Q: The target is the RNA polymerase alpha subunit C-terminal domain-containing protein from Macrococcus: MKLEHVSNTLLKQVNKMELPKISKPALRALGSINVKTLEDVTKYSEAELLALHGFGPKAIRILKEVMEEQGLKFKEE

The starting antibody Fv, with chains H: and L: each numbered sequentially, is: VH: QVQLQQPGAELVKPGASVKLSCKASGYTSTDKRIHWVKQRPGHGLEWIGEIDIDSGITNYNEKIQKKATLTADKSSSTAFMQLSSLTSEDSAVYYCARIEYYTGDAVWGAGTTVTVSS VL: DILLTQSPAILSVSPGERVSFSCRASQSIDKELHWYQQRTNGSPRLLIKYATQSVSGIPSRFSGSGSGTDFTLSINSVESEDIANYYCQQLDGFPLTFGSGTKLEIK

The predicted pose of the binder on its target:
Amino acid sequence: MKLEHVSNTLLKQVNKMELPKISKPALRALGSINVKTLEDVTKYSEAELLALHGFGPKAIRILKEVMEEQGLKFKEE
Amino acid sequence: QVQLQQPGAELVKPGASVKLSCKASGYTSTDKRIHWVKQRPGHGLEWIGEIDIDSGITNYNEKIQKKATLTADKSSSTAFMQLSSLTSEDSAVYYCARIEYYTGDAVWGAGTTVTVSS
Amino acid sequence: DILLTQSPAILSVSPGERVSFSCRASQSIDKELHWYQQRTNGSPRLLIKYATQSVSGIPSRFSGSGSGTDFTLSINSVESEDIANYYCQQLDGFPLTFGSGTKLEIK
Repeated sequence: MKLEHVSNTLLKQVNKMELPKISKPALRALGSINVKTLEDVTKYSEAELLALHGFGPKAIRILKEVMEEQGLKFKEE
Repeated sequence: QVQLQQPGAELVKPGASVKLSCKASGYTSTDKRIHWVKQRPGHGLEWIGEIDIDSGITNYNEKIQKKATLTADKSSSTAFMQLSSLTSEDSAVYYCARIEYYTGDAVWGAGTTVTVSS
Repeated sequence: DILLTQSPAILSVSPGERVSFSCRASQSIDKELHWYQQRTNGSPRLLIKYATQSVSGIPSRFSGSGSGTDFTLSINSVESEDIANYYCQQLDGFPLTFGSGTKLEIK
């Protein structure tokens, strides 16, 4: 069993997975597609998120910055 | 060093349609969105919408009458805007632009002047 | 929609004078604001990004200040080539919006 490797990976994800402070409309937009963590964000491209009603350019800029800090990427187009 | 190439002018009749092109060249590795902006004589700038060239996903200005349909050809790095059912109020300069949301950098095409005339 | 109000519509100054352009947002947009120059028959040219940040290739006489709802573009010594219209643009939310512009004239 690879318990230590799995535990370290899960710990990193838990510790780094909180959504940043963004507007309430942007949070509702992410909630509408069941995105609650930074890991969930990786399931979507920038273009898909920007097309959500309520999700705007400031929100994607904040999200991109935090994703890069955590070594995470949006889904590729 | 990104360049956006637009045809200079289009003369069209009322009721017709026109398809405007915007060809991107140069280094574009991180931002694939093309914005479209209308400027009528004596008026300011009005954002029409944006399209991601790779996915074809669009985002339109919902506050204006939908006159435009945005499309893209990924293989030629070209965005298109079709304007339909033209009237004199559609006579304007139409710009395409890259407006990058994290760097803040922006590059604009030279614009296409659309003249709707009988 | 986020409304951007630019005032005045026309600024008339002498060469070498300092000039300031005002842009006011209808709600707080933090620093999510760009300034553009548009010369007659030209396309918009980015001058200042994110309210205060310099842009490569833009003369240092151009500067920006402000955050929230009140923003200022300044030229510390106006030159004849600065004759143009100046627009602010917000990038806080969709739809993207522009101010109505301020025309700079040289006396």

A: Every structure and binding effect discussed here is computed, not measured.

Q: Should the binder mutations H:Y101R/L:L91T/L:D92E/L:F94W be avoided?

A: As a set, yes; predicted binding drops sharply. In the starting design, H:Tyr101 and L:Phe94 rest against the target's Leu50 and Pro57, while L:Leu91 makes a backbone hydrogen bond and L:Asp92 a salt bridge with its Lys58. The mutant has no reliable pose, and no single mutation can be blamed.

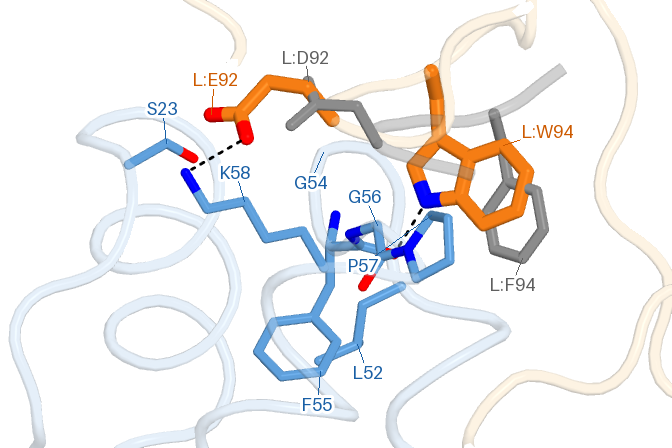
L:F94W/L:D92E near target Gly56, Pro57 and Lys58, with old side chains gray, new ones orange and target residues blue. Each close-up shows one of several predicted models, with close polar atoms joined by dashes; the text goes by what most predictions agree on, which may be fewer bonds.

Q: Is H:T58V/H:Y101Q/L:G93I a gain-of-affinity combination?

A: No, it greatly reduces predicted affinity. H:Thr58 and L:Gly93 only graze the target, whereas H:Tyr101 covers its Leu50, Pro57 and Ile60. Polar glutamine may be a poor substitute for a ring on that hydrophobic patch, though the mutant's contacts are uncertain.

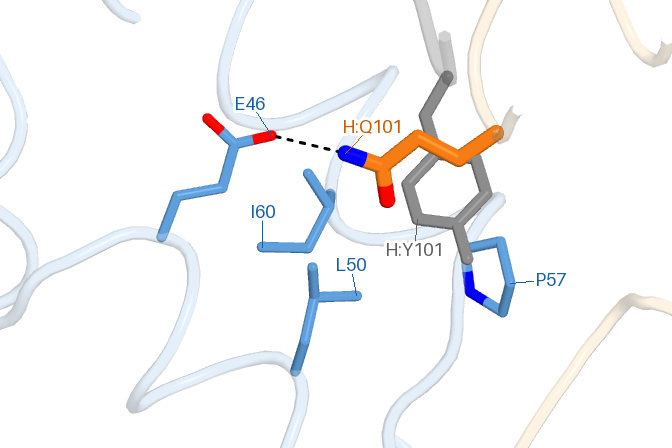
H:Y101Q beside target Leu50, Pro57 and Ile60.

Q: Is it correct to say that H:R33L/H:S55Y/H:Y101K outperforms the running best?

A: No, it is predicted to underperform badly. Leucine cannot keep H:Arg33's salt bridge to target Glu46, tyrosine adds bulk where H:Ser55 brushes target Ala47 and Glu77, and lysine puts a charge in place of H:Tyr101's ring. Any of these could explain why no convincing complex emerges.

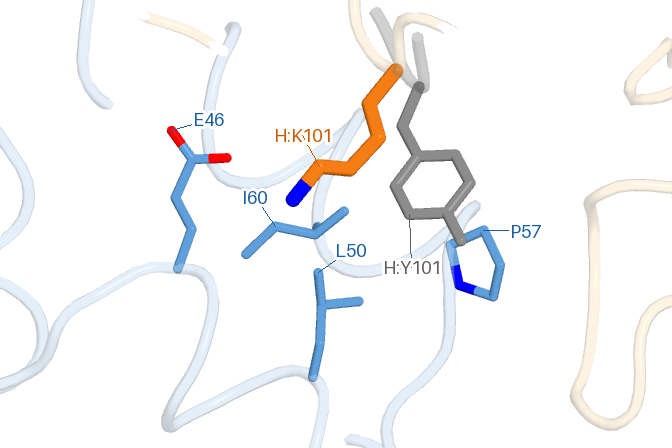
H:Y101K overlaid on the earlier pose, near target Leu50, Pro57 and Ile60.

Q: If we swap in L:E32D/L:L91Y/L:G93T, does the binder hold onto the target any differently?

A: Yes, it is predicted to hold on better, and becomes the running best. L:Glu32 forms a salt bridge only with target Arg61, while the shorter L:Asp32 pairs with both Lys58 and Arg61. L:Tyr91 trades a backbone bond to target Lys58 for packing on Pro57 and a backbone hydrogen bond with Arg61. L:Thr93 stays marginal. Elsewhere, H:Glu62 gains a hydrogen bond to target His53, and L:Lys31 no longer sits close to the like charge of target Arg61. Better charge matching plausibly contributes.

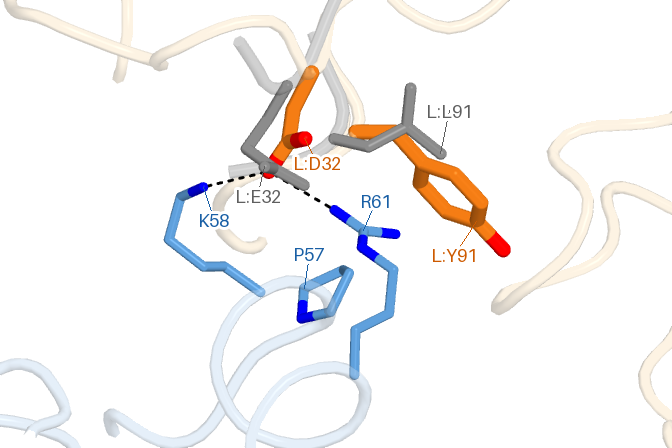
L:E32D/L:L91Y with target Pro57, Lys58 and Arg61.

Q: Can you help me understand how H:D52N/L:V55M/L:T93G/L:F94G affects recognition of the target?

A: Predicted recognition suffers severely. Glycine removes the L:Phe94 ring from target Leu50, Gly56 and Pro57, probably leaving a gap. Neutralising H:Asp52 beside target Glu77 might ease repulsion, but does not rescue this combination. The other positions have little or no contact beforehand, and the mutant cannot be placed reliably.

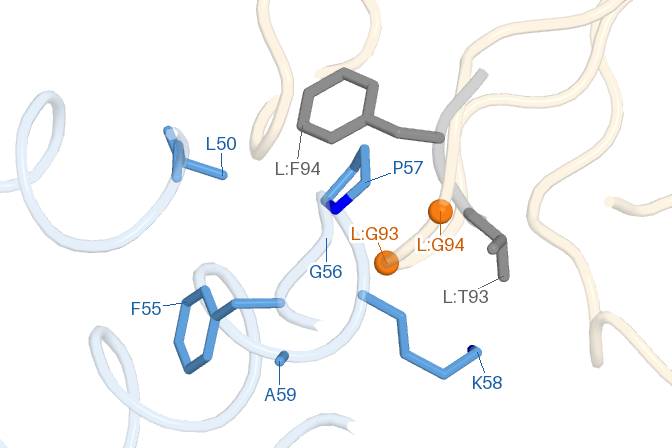
L:F94G/L:T93G overlaid on the earlier pose, near target Leu50, Gly56 and Pro57.

Q: Should H:I53L/H:D54N be avoided?

A: No, it boosts predicted binding, and both mutations carry forward. Neither H:Ile53 nor H:Leu53 touches the target steadily, and H:Asn54 only skims target Glu77, as the aspartate does. Removing a negative charge near that glutamate may help, but the contacts do not explain the gain.

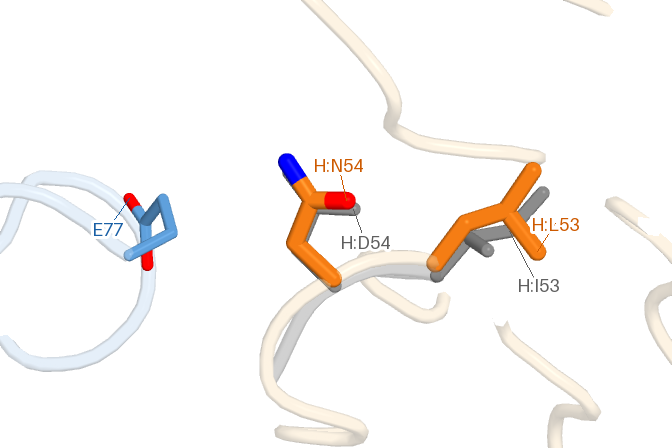
H:D54N/H:I53L with target Glu77.

Q: Does L:D30E/L:F94L/L:L96I bring a gain in affinity?

A: No, computed affinity falls steeply. L:Asp30 has a salt bridge to target Lys58, and L:Phe94 lies against target Pro57, which L:Leu96 just reaches. A longer acid could misalign the bridge, and leucine lacks the ring's broad face, but there is no trustworthy pose to check either idea.

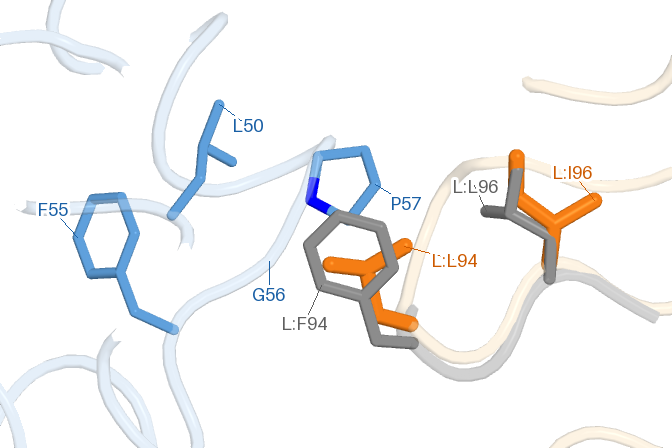
L:F94L/L:L96I overlaid on the earlier pose, near target Leu50, Gly56 and Pro57.

Q: Is it correct that H:I57T/H:Y102P/L:D92E binds better than the running best?

A: No, it is predicted to bind far worse. H:Ile57 packs against target Ala47 and Glu48; H:Tyr102 hydrogen-bonds to target Glu46 and touches Ile60, Arg61 and Lys64; L:Asp92 grips target Lys58. The new arrangement is unresolved, but threonine offers less hydrophobic surface, proline removes the aromatic ring and may bend the loop, and glutamate shifts the charge.

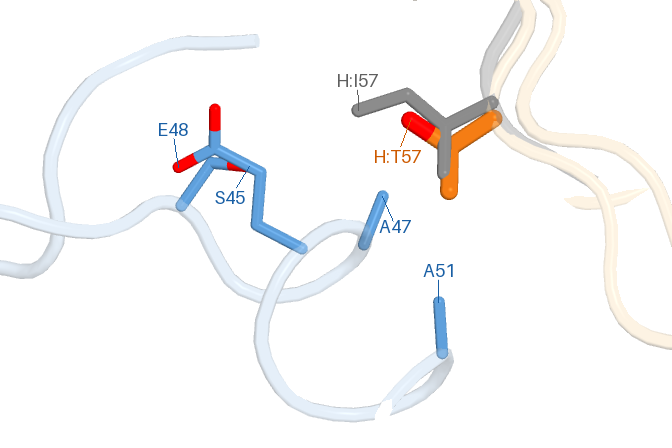
H:I57T overlaid on the earlier pose, near target Ala47 and Glu48.

Q: With H:Y102K/L:I29T swapped in, does the binder's hold change?

A: Yes, its modelled hold is far weaker. Lysine would put a positive charge where H:Tyr102 meets the target's Arg61 and Lys64, inviting repulsion. L:Ile29 hardly contacts target Lys58, though it may support its own loop. Neither new residue can be positioned with confidence.

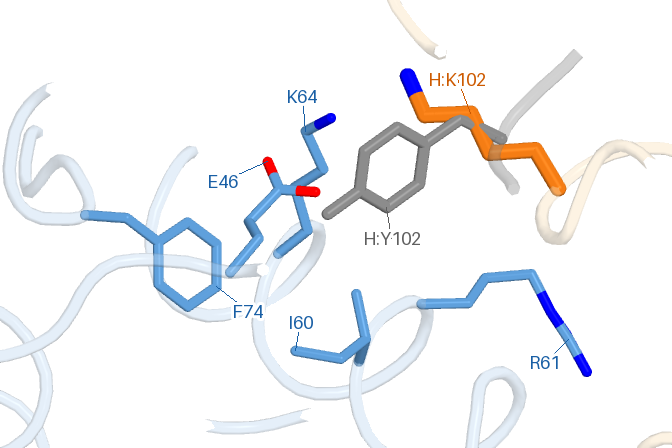
H:Y102K among target Glu46, Ile60, Arg61 and Lys64.

Q: I wonder what H:S55F/H:Y102K/L:D92T does to recognition.

A: It suffers heavily in the prediction. The H:Tyr102 ring again gives way to lysine, threonine cannot keep L:Asp92's salt bridge to target Lys58, and phenylalanine replaces the small, polar H:Ser55 against target Glu77. All are plausible costs, with no dependable structure to separate them.

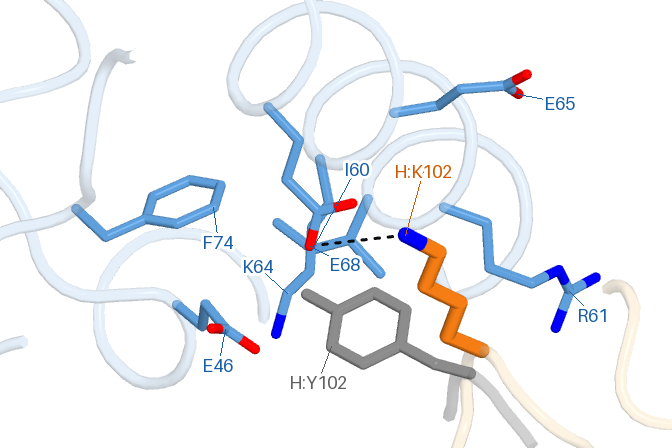
H:Y102K with target Arg61, Lys64, Glu65 and Glu68.

Q: Should we avoid H:T58Q/H:Y101H?

A: Not necessarily; it is predicted to be about neutral, so the running best stays. H:Gln58 grazes target Ala51 just as threonine does. H:His101 keeps the packing on target Leu50 and the backbone hydrogen bond with Arg61, but loses Pro57 and Ile60. A smaller aromatic ring apparently does enough of tyrosine's job.

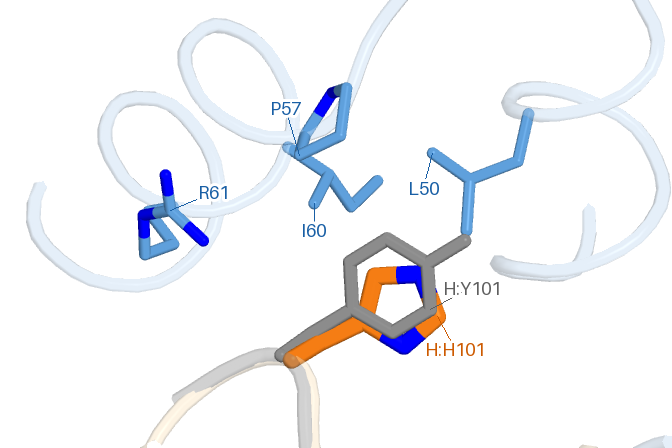
H:Y101H beside target Leu50, Pro57, Ile60 and Arg61.

Q: Is H:D31S/H:E100D/L:Y91L/L:F94Y a gain-of-affinity combination?

A: Yes, predicted affinity improves, making this the running best. L:Tyr94 preserves the aromatic packing on target Leu50, Gly56 and Pro57. The restored L:Leu91 gives up target Pro57 and Arg61 and regains its backbone bond with Lys58. Neither heavy-chain position has steady contact before or after.

Elsewhere, H:Tyr102 gains packing on target Glu65 and Glu68, and L:Asp30 a salt bridge to target Arg61, while H:Arg33 loses its salt bridge and H:Glu62 and H:Tyr101 their hydrogen bonds. The credit for this trade belongs to the whole set.

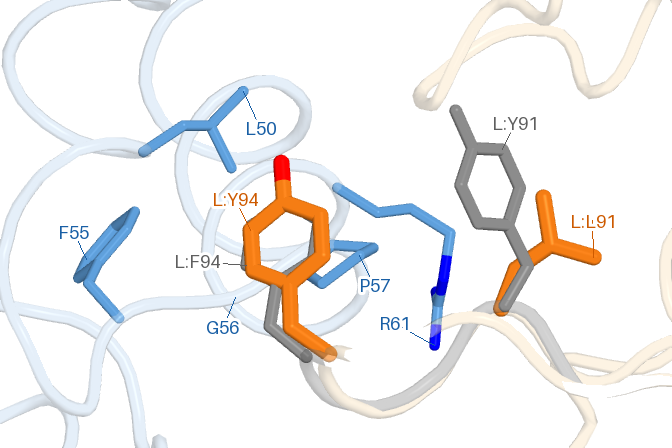
L:F94Y/L:Y91L with target Leu50, Gly56, Pro57 and Arg61.

Q: Would it be correct to say H:E50V/H:D52I/H:N59L/L:D30Q outperforms the running best?

A: No, its computed binding is much poorer. Glutamine cannot form L:Asp30's salt bridges to target Lys58 and Arg61. Hydrophobic residues also replace H:Asp52, against target Ala47 and Glu77, and H:Glu50 and H:Asn59, at the fringe of target Leu50. Lost charge pairing is one likely cost, although the binding mode is unclear.

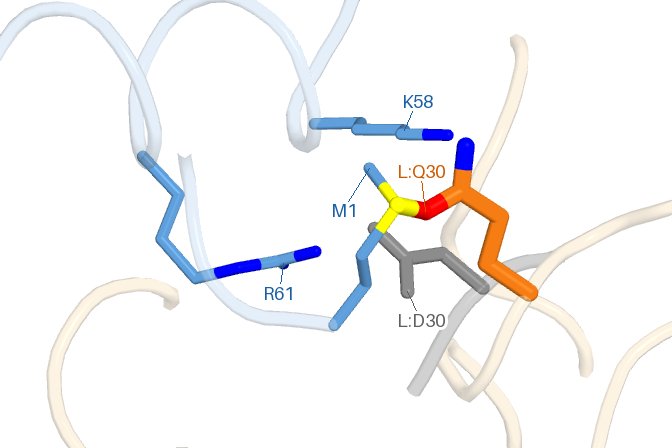
L:D30Q near target Lys58 and Arg61.

Q: If we swap in H:R33Y/L:D92W, does the binder hold on any differently?

A: Yes, it is expected to hold on far less well. H:Arg33 now only brushes the target, but L:Asp92 packs against target Lys58 and bonds to its backbone. Tryptophan removes a complementary charge and may crowd that lysine, though no credible pose confirms it.

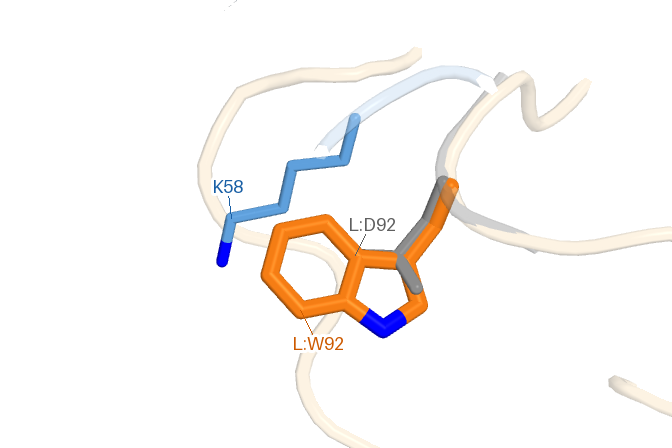
L:D92W overlaid on the earlier pose, beside target Lys58.

Q: Could you explain the effect of H:N54H/H:N59F on recognition?

A: Predicted recognition suffers. H:Asn54 rests on target Glu77 in the running best; H:His54 has no steady contact, and H:Asp52 loses its packing there too. H:Phe59 merely skims target Leu50, where asparagine also reaches Ala51. H:Arg33 recovers its bridge to target Glu46 and L:Asp32 adds packing on target Arg61, apparently without making up the loss.

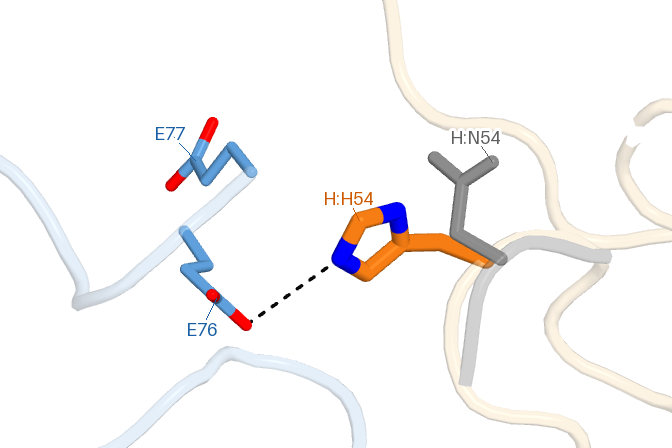
H:N54H near target Glu76 and Glu77.

Q: Should H:E50D/H:Y101R/H:Y102S/L:L91M be avoided?

A: Yes, modelled binding plunges. Both heavy-chain CDR3 rings disappear: H:Tyr101 from the target's hydrophobic patch, and H:Tyr102 from its Lys64, Glu65 and Glu68. That probably matters more than shortening the peripheral H:Glu50 or replacing L:Leu91, which bonds through its backbone, but the mutant's placement is uncertain.

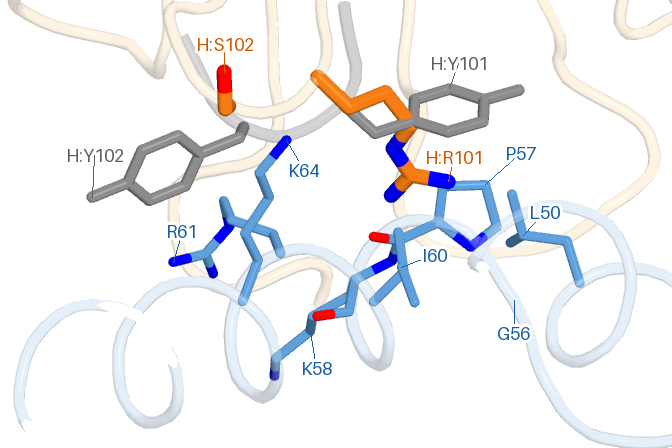
H:Y101R/H:Y102S overlaid on the earlier pose, near target Leu50, Pro57, Ile60 and Lys64.

Q: Does H:D52P/H:S55D/L:T93S give a gain in affinity?

A: No, predicted affinity is far lower. Proline may distort the loop where H:Asp52 meets target Ala47 and Glu77, and replacing H:Ser55 adds an acid near that same glutamate. L:Thr93 has only glancing contact with target Pro57 to lose. Without a reliable pose, these remain inferences.

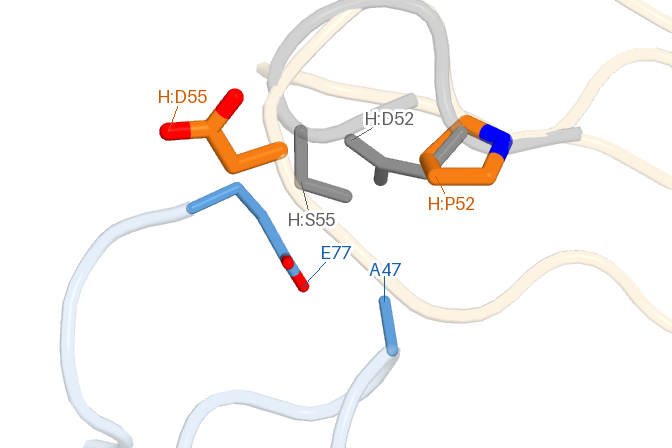
H:D52P/H:S55D overlaid on the earlier pose, near target Ala47 and Glu77.

Q: Which design comes out best overall?

A: The one carrying H:D31S/H:I53L/H:D54N/H:E100D/L:E32D/L:G93T/L:F94Y. It is predicted to bind far better than the start, with a confidently modelled interface. Its sequence is: VH: QVQLQQPGAELVKPGASVKLSCKASGYTSTSKRIHWVKQRPGHGLEWIGEIDLNSGITNYNEKIQKKATLTADKSSSTAFMQLSSLTSEDSAVYYCARIDYYTGDAVWGAGTTVTVSS VL: DILLTQSPAILSVSPGERVSFSCRASQSIDKDLHWYQQRTNGSPRLLIKYATQSVSGIPSRFSGSGSGTDFTLSINSVESEDIANYYCQQLDTYPLTFGSGTKLEIK

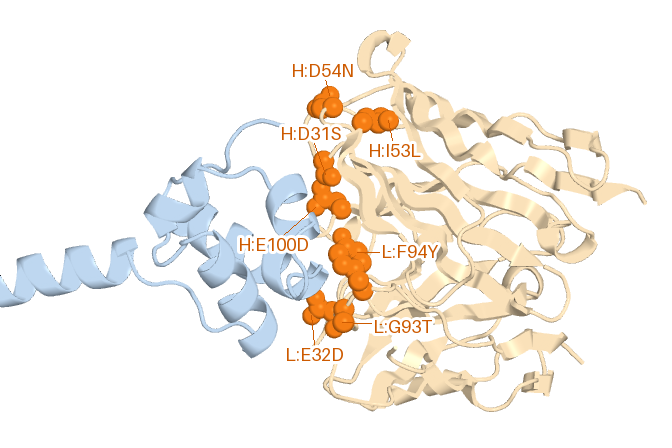
The whole final complex, with the target pale blue, the binder pale orange and side chains that differ from the start as orange spheres.

Q: What does this target want from a binder?

A: The predictions favor aromatic rings over the target's Leu50 and Pro57: H:Tyr101, where histidine is tolerated, and L:Tyr94 or L:Phe94. They also favor H:Tyr102 along the target helix bearing Lys64. The target's Lys58 and Arg61 suit short acids, namely L:Asp30, L:Asp32 and L:Asp92, supported by L:Tyr50's packing and L:Leu91's backbone bond. H:Asp52, H:Asn54 and H:Ile57 cover the target's Ala47, Glu48 and Glu77.

The predictions disfavor mutants that replace either heavy-chain CDR3 tyrosine with a nonaromatic residue, exchange L:Phe94 for glycine, leucine or tryptophan, lengthen or neutralise L:Asp30 or L:Asp92, or replace H:Asp52, despite its acidic neighbour. Since every mutant combines several mutations, these preferences are inferred from recurring patterns.